Researcher: The target is Endonuclease III, a DNA repair enzyme, and the binder is a 63-residue minibinder.

Target sequence: MINNNNIDEVISLIEAQIKKFNVPYVTQISNEERDPFKTLVSTVLSSRTRDEVTKNASQKLFLKVKNPNDLMNLPIKEVEKLIYPVGFYRVKAKNLKKLGEELIKKYNGKIPDSIEELIKLPGVGRKTANLVVTLGFNKDGICVDTHVHRIVNRWGYVKTKTPKETEYALREKLPKKYWRKINSLLVAFGKNVCTPISPKCSNCKLNNICLKVNIKKFR

Starting binder: QSILEEMKEQLLDLKDEAQELKEELEDDDGDEDMDEQLREEIEEVEIQIKELEKAIAEAERAQ

Backbone model:
């Protein structure tokens, strides 16, 4: 059974199991440079896009774009060219231009540091907002995507129906020292071990202590 | 053994991929043009799943 009596050991076992998998580029660049603008832009580029493609596109874009004003002034066709072949690159280029304009117009060229303001930006939802607050601004927050939601419910650590409910439940239960890192840990774990349909429980280091809530079959 | 087992593992990987795409479709960061492309990708993966299920059934009958 996974609970706060053993959560430190659980996190340590996950860290050991995912050690061989690459850290997402958004996490890497945010740790190297605490720059909310770069965190926001790279997160937008990363959706539905392989991590290596996101990295290459971000690096090309950031040679020419350092702030919202640079983004607003760069012609849309050049943005498209720089970020190609990121998934949905035409839509993302359009959204990045709108994002730059909105940041200049409503936020004086600064990136807001609250979830409430960030979600008002075009193309920015709650997942992106939590990543910007935590990785970009180094503030307390828990980014809960479908991986985090699925895994902590499978553990029986929380009992919730949506990622938003899971975020609030984890804010009450999870020790704060894990808040900023739980997403990157469980995304890697969820992509490689605790997968959506057929989790690889036979090879999971948590196999003997996981309740496997709502797991029908596993590998 | 290994070919049939590989096909069954690939099927489970495709099912995991389809589910991840469906979950992404419900993301509030989405855009209607992106959602349309996601729906097309989901359909393509589901076709691949059905084709692989058929191939697995055929391979099992040949044993």
């Amino acid at each position: 059974m996974i609970n706060n009596n053993n959560i430190d050991e659980v996190i340590s076992l996950i860290e050991a199991q995912i050690k061989k998998f690459n850290v997402p580029y958004v996490t890497q660049i945010s740790n190297e440079e605490r720059d909310p603008f770069k965190t926001l832009v790279s997160t937008v580029l990363s959706s539905r896009t392989r991590d290596e493609v996101t990295k290459n596109a971000s690096q090309k874009l950031f040679l020419k774009v350092k702030n919202p004003n640079d983004l607003m002034n760069l012609p849309i066709k050049e943005v498209e060219k720089l970020i190609y072949p990121v998934g949905f690159y035409r839509v993302k280029a359009k959204n990045l231009k709108k994002l730059g304009e909105e940041l200049i117009k409503k936020y004086n060229g600064k990136i807001p540091d609250s979830i409430e303001e960030l979600i008002k930006l075009p193309g920015v939802g709650r997942k992106t907002a939590n990543l910007v607050v935590t990785l970009g601004f180094n503030k307390d927050g828990i980014c809960v995507d479908t991986h985090v939601h699925r895994i902590v419910n499978r553990w029986g650590y929380v009992k919730t129906k949506t990622p938003k409910e899971t975020e609030y439940a984890l804010r009450e239960k999870l020790p704060k020292k894990y808040w900023r890192k739980i997403n990157s840990l469980l995304v890697a774990f969820g992509k490689n071990v605790c997968t959506p349909i057929s989790p690889k429980c036979s090879n999971c280091k948590l196999n003997n202590i996981c309740l496997k809530v709502n797991i029908k079959k596993f590998r | 053994q290994s070919i049939l087992e590989e096909m069954k593992e690939q099927l489970l990987d495709l099912k995991d991929e389809a589910q991840e795409l469906k979950e992404e479709l419900e993301d509030d960061d989405g855009d209607e043009d992106m959602d349309e492309q996601l729906r097309e990708e989901i359909e393509e993966v589901e076709i691949q799943i059905k084709e692989l299920e058929k191939a697995i059934a055929e391979a099992e009958r040949a044993q």

Where does it sit?

Modeller: Across target helices and loops rich in lysine and arginine. Binder helix 1 meets target Thr195 to Ser198 and Arg219, the following loop reaches target Lys127, and helix 2 rests against target Phe88 and Val91. All the structures and binding effects here are computed predictions, not laboratory measurements.

Researcher: What comes of the first trial, Leu12Tyr and Glu20Tyr in helix 1 with Asp31Ser in the loop?

Modeller: Predicted binding is about the same, so the start remains the best design so far. Tyr12 keeps the leucine's packing against target Ser198 and Arg219 and adds a hydrogen bond to Lys217. Binder position 20 trades target Pro196 for His147, while position 31 only grazes the target either way.

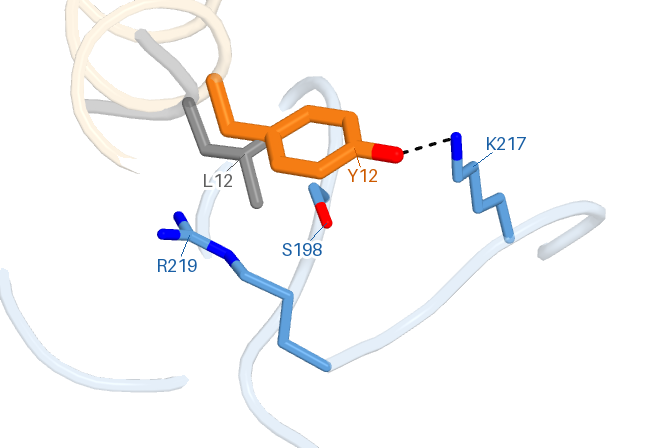
Leu12Tyr beside target Ser198, Lys217 and Arg219, with the old side chain gray, the new one orange and target residues blue. Dashes in these pictures mark polar contacts in a single prediction; a bond that most other predictions lack is treated as absent in the text.

Researcher: And Asp16Thr and Glu24Tyr in helix 1, with Met34Val in helix 2?

Modeller: They are predicted to weaken binding. The binder cannot be placed reliably, leaving only the old contacts as clues. Asp16 hydrogen-bonds to target Thr195 and the backbone of Ile197 and Ser198, and pairs with Arg219. Binder Glu24 pairs with target Arg48, and binder Met34 lies against target Phe88, Val91 and Lys92. Losing either charge, or methionine's reach, could be responsible.

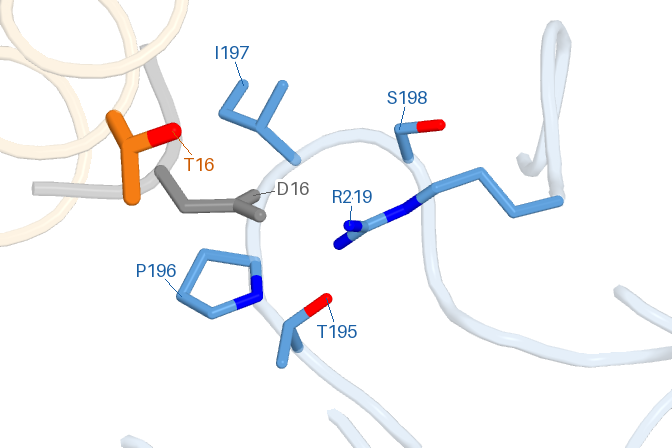
Asp16Thr with target Thr195 to Ser198 and Arg219.

Researcher: What about Leu12Tyr, Glu23Gln and Glu41Ala?

Modeller: That design is inferior by the score, and its placement is uncertain. In the starting binder, Glu23 in helix 1 hydrogen-bonds to target Thr146, while Glu41 in helix 2 has no steady partner. Since Leu12Tyr is tolerated in the first trial, removing acids near a basic surface is the likelier cause.

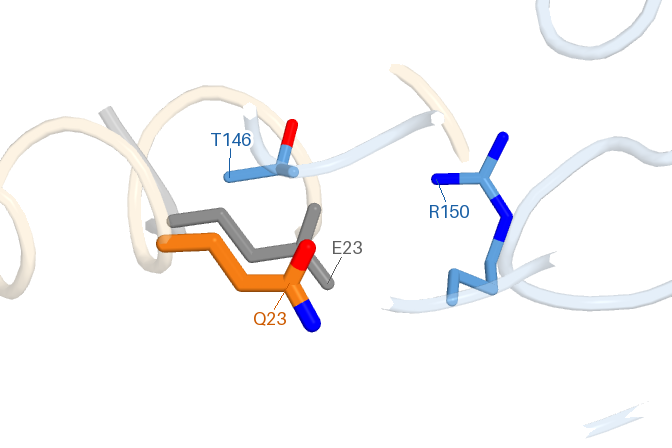
Glu23Gln with target Thr146 and Arg150.

Researcher: How does Glu20Tyr fare with Asp33Glu in helix 2?

Modeller: They leave the design about level by the score. Tyr20 again exchanges target Pro196 for His147. The longer Glu33 reaches target Val91 and forms a salt bridge with Lys94, both of which aspartate only skims, yet this brings no evident benefit.

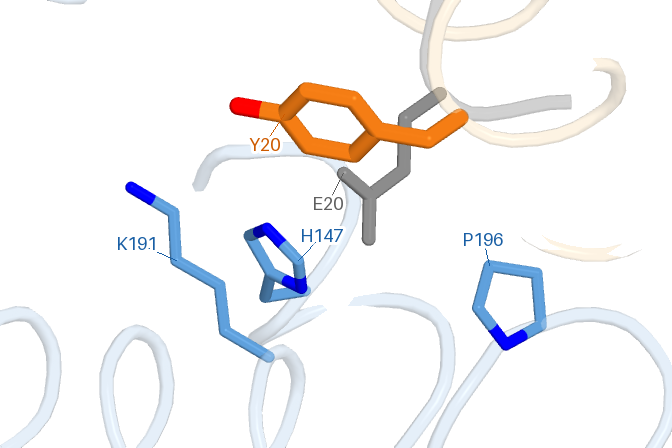
Glu20Tyr with target His147, Lys191 and Pro196.

Researcher: And Lys8Arg with Lys15Glu, both in helix 1?

Modeller: Predicted binding hardly moves. Position 8 has no lasting target contact with either side chain. Glu15 lies against target Ile197, as the lysine does, and adds a salt bridge to Lys217. Such pairs may gain little when water competes for both charges.

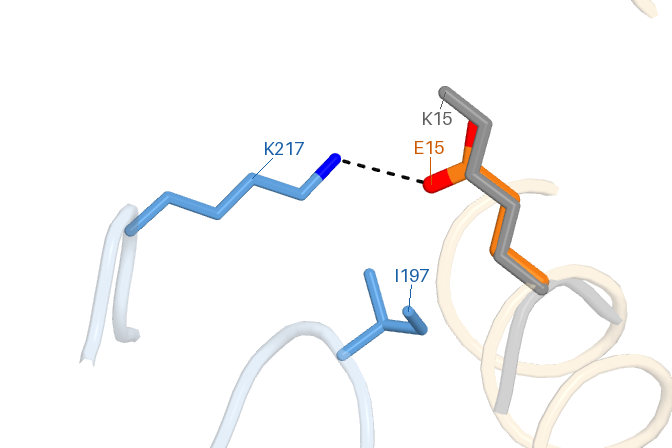
Lys15Glu with target Ile197 and Lys217.

Researcher: What happens with Glu9Arg, Glu20Arg and Met34Lys?

Modeller: The design is predicted to bind far more weakly, and no dependable complex emerges. The mutations remove the helix 1 acid at position 9 that pairs with target Arg219, replace the glutamate against target Pro196, and put a charge where methionine meets target Phe88 and Val91. Repulsion from the basic site is plausible, though no single mutation can be blamed.

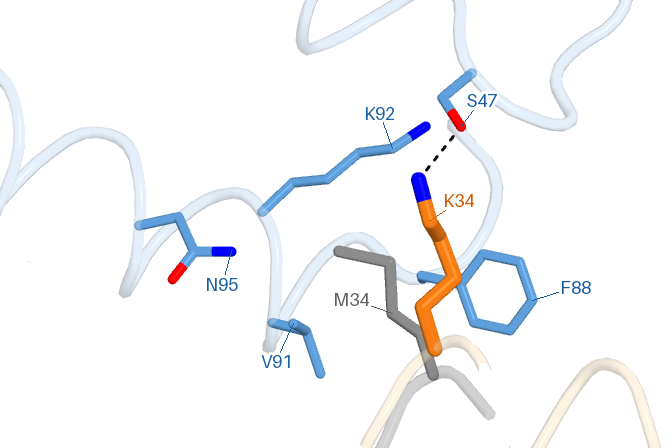
Met34Lys with target Phe88, Val91 and Lys92.

Researcher: Next, Leu12Tyr, Asp27Val and Met34Glu?

Modeller: Weaker binding is predicted, with no trustworthy arrangement to inspect. Valine cannot keep the salt bridge from the binder's loop residue Asp27 to target Lys127, and glutamate may suit target Phe88 and Val91 less than methionine does. This trial cannot separate those effects.

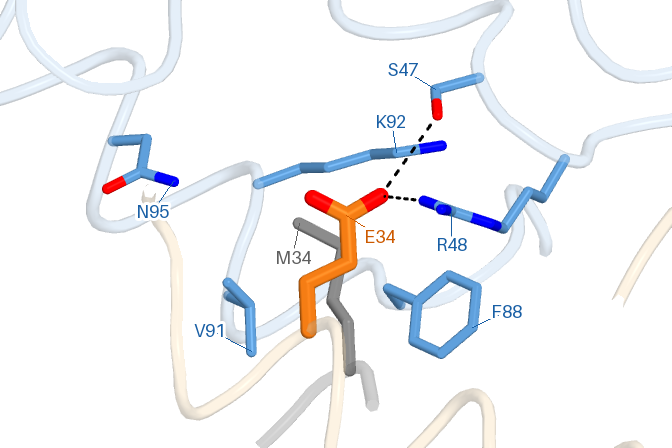
Met34Glu with target Arg48, Phe88, Val91 and Lys92.

Researcher: What do Asp16Glu and Glu20Met do?

Modeller: They make little difference by the score. Glu16 reproduces the aspartate's hydrogen bonds and salt bridge, suggesting that the carboxylate matters more than its exact reach. Met20 extends its packing from target Pro196 to His147, Lys191 and Thr195. Perhaps offsetting that, binder Lys15 leaves target Ile197, and binder Glu23 loses its hydrogen bond to target Thr146.

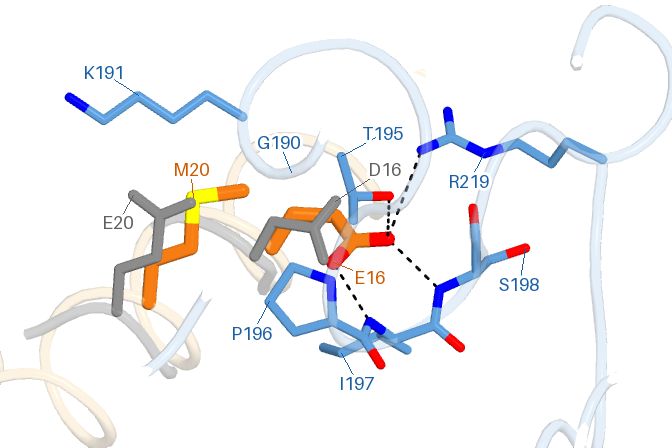
Asp16Glu and Glu20Met with target Lys191, Thr195 to Ser198 and Arg219.

Researcher: And Glu23Met, Asp29Ser and Glu41Lys?

Modeller: This combination is inferior by the score, so the start is still the best design so far. The new contacts are unresolved. Methionine cannot replace Glu23's hydrogen bond to target Thr146, and serine may not sustain those from the binder's loop residue Asp29 to target Thr128 and the Gly125 backbone. The binder also becomes less negative, which may contribute.

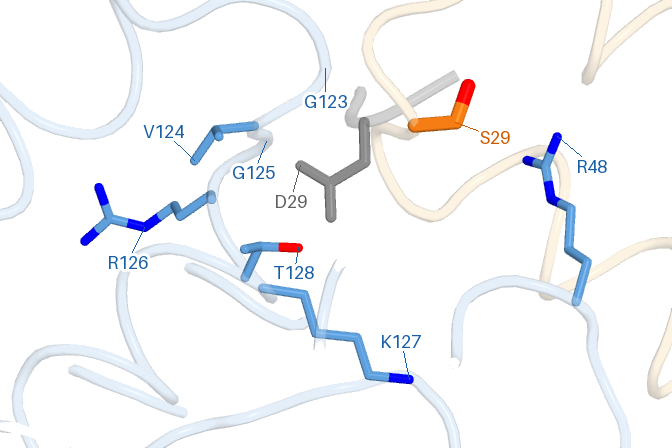
Asp29Ser with target Arg48 and Gly123 to Thr128.

Researcher: How about Gln19Gly and Glu26Ala in helix 1?

Modeller: The design is predicted to bind far more tightly and becomes the best design so far, carrying both mutations forward. Their own contacts do not explain it: Gly19 gives up most of glutamine's packing against target Pro196 and Ile197, and position 26 has no steady partner before or after.

Nearby, binder Asp16 gains packing against target Ser198, binder Glu20 leaves target Pro196 to hydrogen-bond with His147, and binder Glu23 meets target Arg150. Hydrogen bonds to target Thr146 and the Gly125 backbone are lost. Smaller side chains may let the helix settle differently, but neither mutation is tried alone.

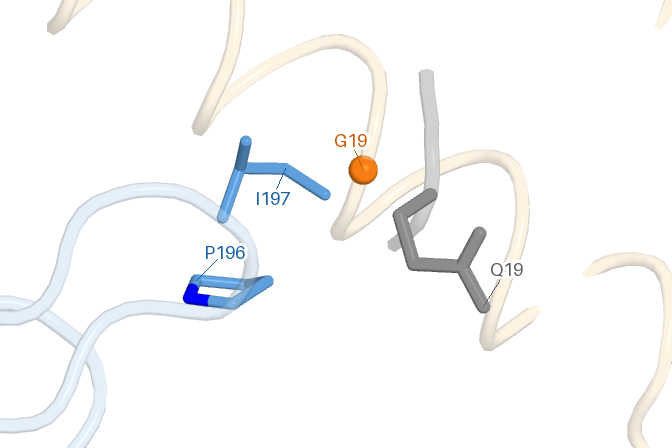
Gln19Gly with target Pro196 and Ile197.

Researcher: On that design, what follows from Glu20Tyr, Asp29Glu and Asp33Glu?

Modeller: Together they are predicted to strengthen binding, and all three are kept. Tyr20 gives up the hydrogen bond to target His147 but rests against both it and Pro196. Glu29, whose predecessor merely touches target Lys127, hydrogen-bonds to the backbone of Arg126 and Lys127; backbone amides are good partners for a carboxylate. Glu33 sits more fully against target Val91.

Glu20Tyr with Asp33Glu is neutral on the starting binder, which suggests a role for Glu29's longer reach, but the background has changed too.

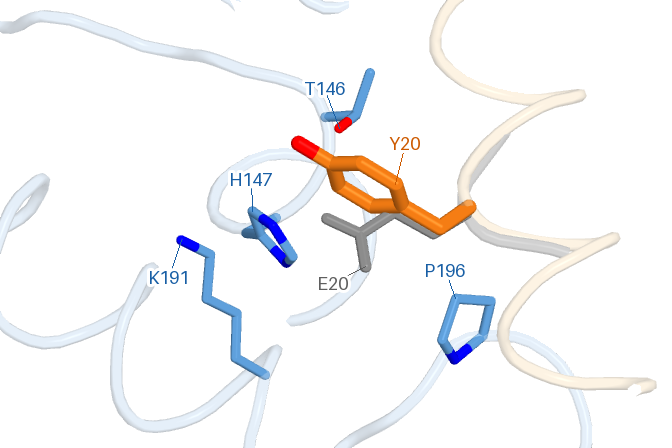
Glu20Tyr with target Thr146, His147, Lys191 and Pro196.

Researcher: What about Met34Glu and Gln37Glu in helix 2?

Modeller: Predicted binding is essentially unchanged, and neither is kept. Glu34 still lies against target Phe88 and Val91, losing Lys92 but gaining a salt bridge with Arg48. Binder position 37 stays against target Phe88. Methionine is therefore replaceable here, which shifts suspicion toward Asp27Val in the earlier trial containing Met34Glu.

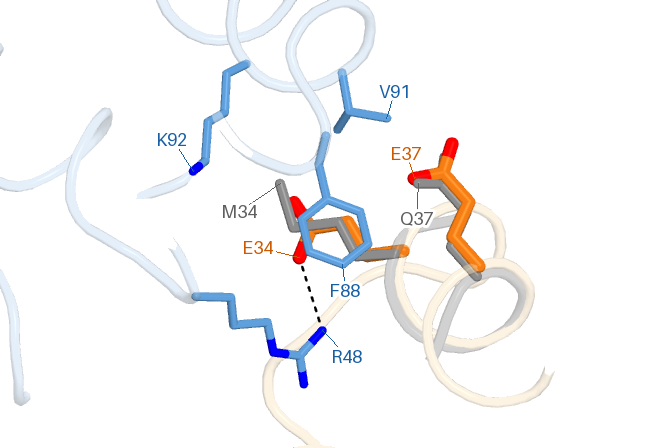
Met34Glu and Gln37Glu with target Arg48, Phe88, Val91 and Lys92.

Researcher: And Lys15Met with Glu23Trp?

Modeller: By the score, that pair is far inferior to the best design so far. Met15 preserves the contact with target Ile197. Trp23 touches target Thr146 and His149, but loses the glutamate's salt bridge to Arg150 and its packing against Pro196. That loss is the likelier cause, and gains elsewhere, including hydrogen bonds from binder Glu29 to target Thr128, do not compensate.

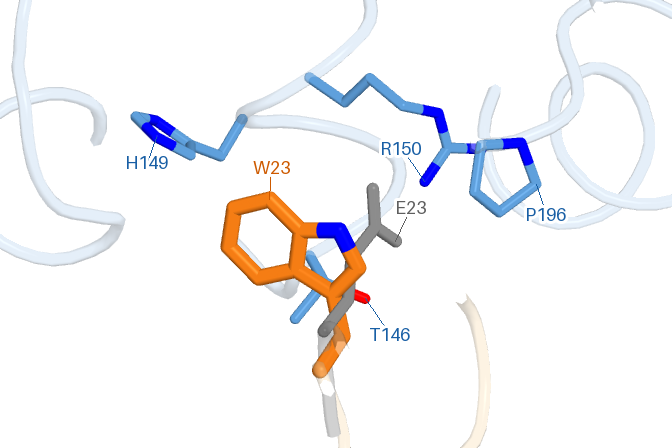
Glu23Trp with target Thr146, His149, Arg150 and Pro196.

Researcher: What is the result of Glu9Gln and Leu12Met?

Modeller: The design is predicted to bind more weakly. Gln9 offers target Arg219 a hydrogen bond in place of a salt bridge, while Met12 touches target Ser198 and Arg219 as leucine does. The missing charge seems the simplest explanation, although methionine's flexibility could also carry a cost.

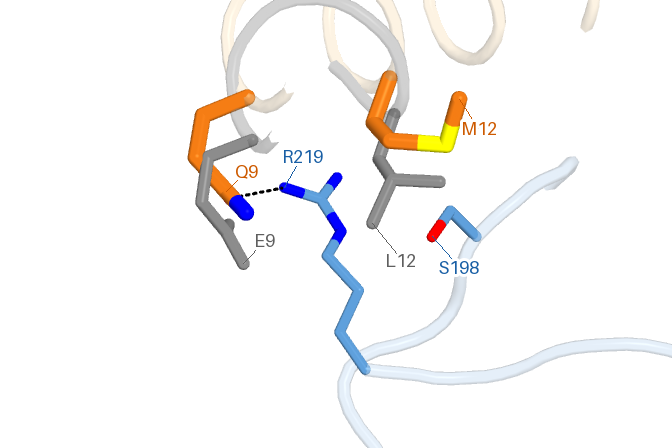
Leu12Met and Glu9Gln with target Ser198 and Arg219.

Researcher: And Glu23Met, Glu24Lys and Asp27Thr?

Modeller: They are predicted to weaken binding greatly, and the binder's position is left in doubt. The acids that pair with target Arg150 and Lys127 are gone, and lysine replaces a glutamate beside target Arg48. Lost attraction and added repulsion probably combine.

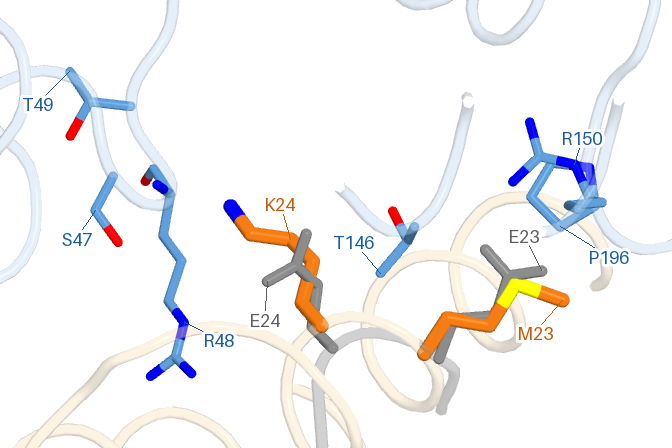
Glu23Met and Glu24Lys with target Arg48, Thr146, Arg150 and Pro196.

Researcher: Which design is best overall?

Modeller: The one carrying Gln19Gly, Glu20Tyr, Glu26Ala, Asp29Glu and Asp33Glu. It is far superior to the start by the score, and its interface is confidently predicted.

Final binder: QSILEEMKEQLLDLKDEAGYLKEELADDEGDEEMDEQLREEIEEVEIQIKELEKAIAEAERAQ

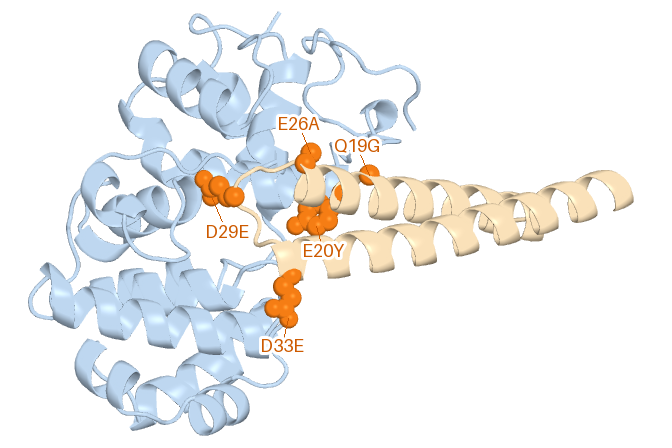
The whole final complex, with the target pale blue, the binder pale orange and side chains that differ from the start as orange spheres.

Researcher: So what does this target want from a binder?

Modeller: The predictions favor well-placed acids. Binder Glu9, Asp13 and Asp16 pair with target Arg219, and binder Glu23, Asp27 and Glu41 pair with target Arg150, Lys127 and Arg48, respectively. Carboxylates also grip the target backbone from binder position 16, where either acid serves, and from Glu29.

Packing comes from binder Leu12 against target Ser198 and Arg219, binder Tyr20 against target His147 and Pro196, and binder Met34 against target Phou88-side neighbours Val91 and Lys92 as well as Phe88 itself, though glutamate can stand in at 34. Small residues at binder positions 19 and 26 are favored as a pair.

The predictions argue against neutralizing the paired acids, putting bulk at binder position 23, or adding positive charge facing the site, although those lessons all come from combined mutations. Extra contacts alone do not ensure tighter predicted binding.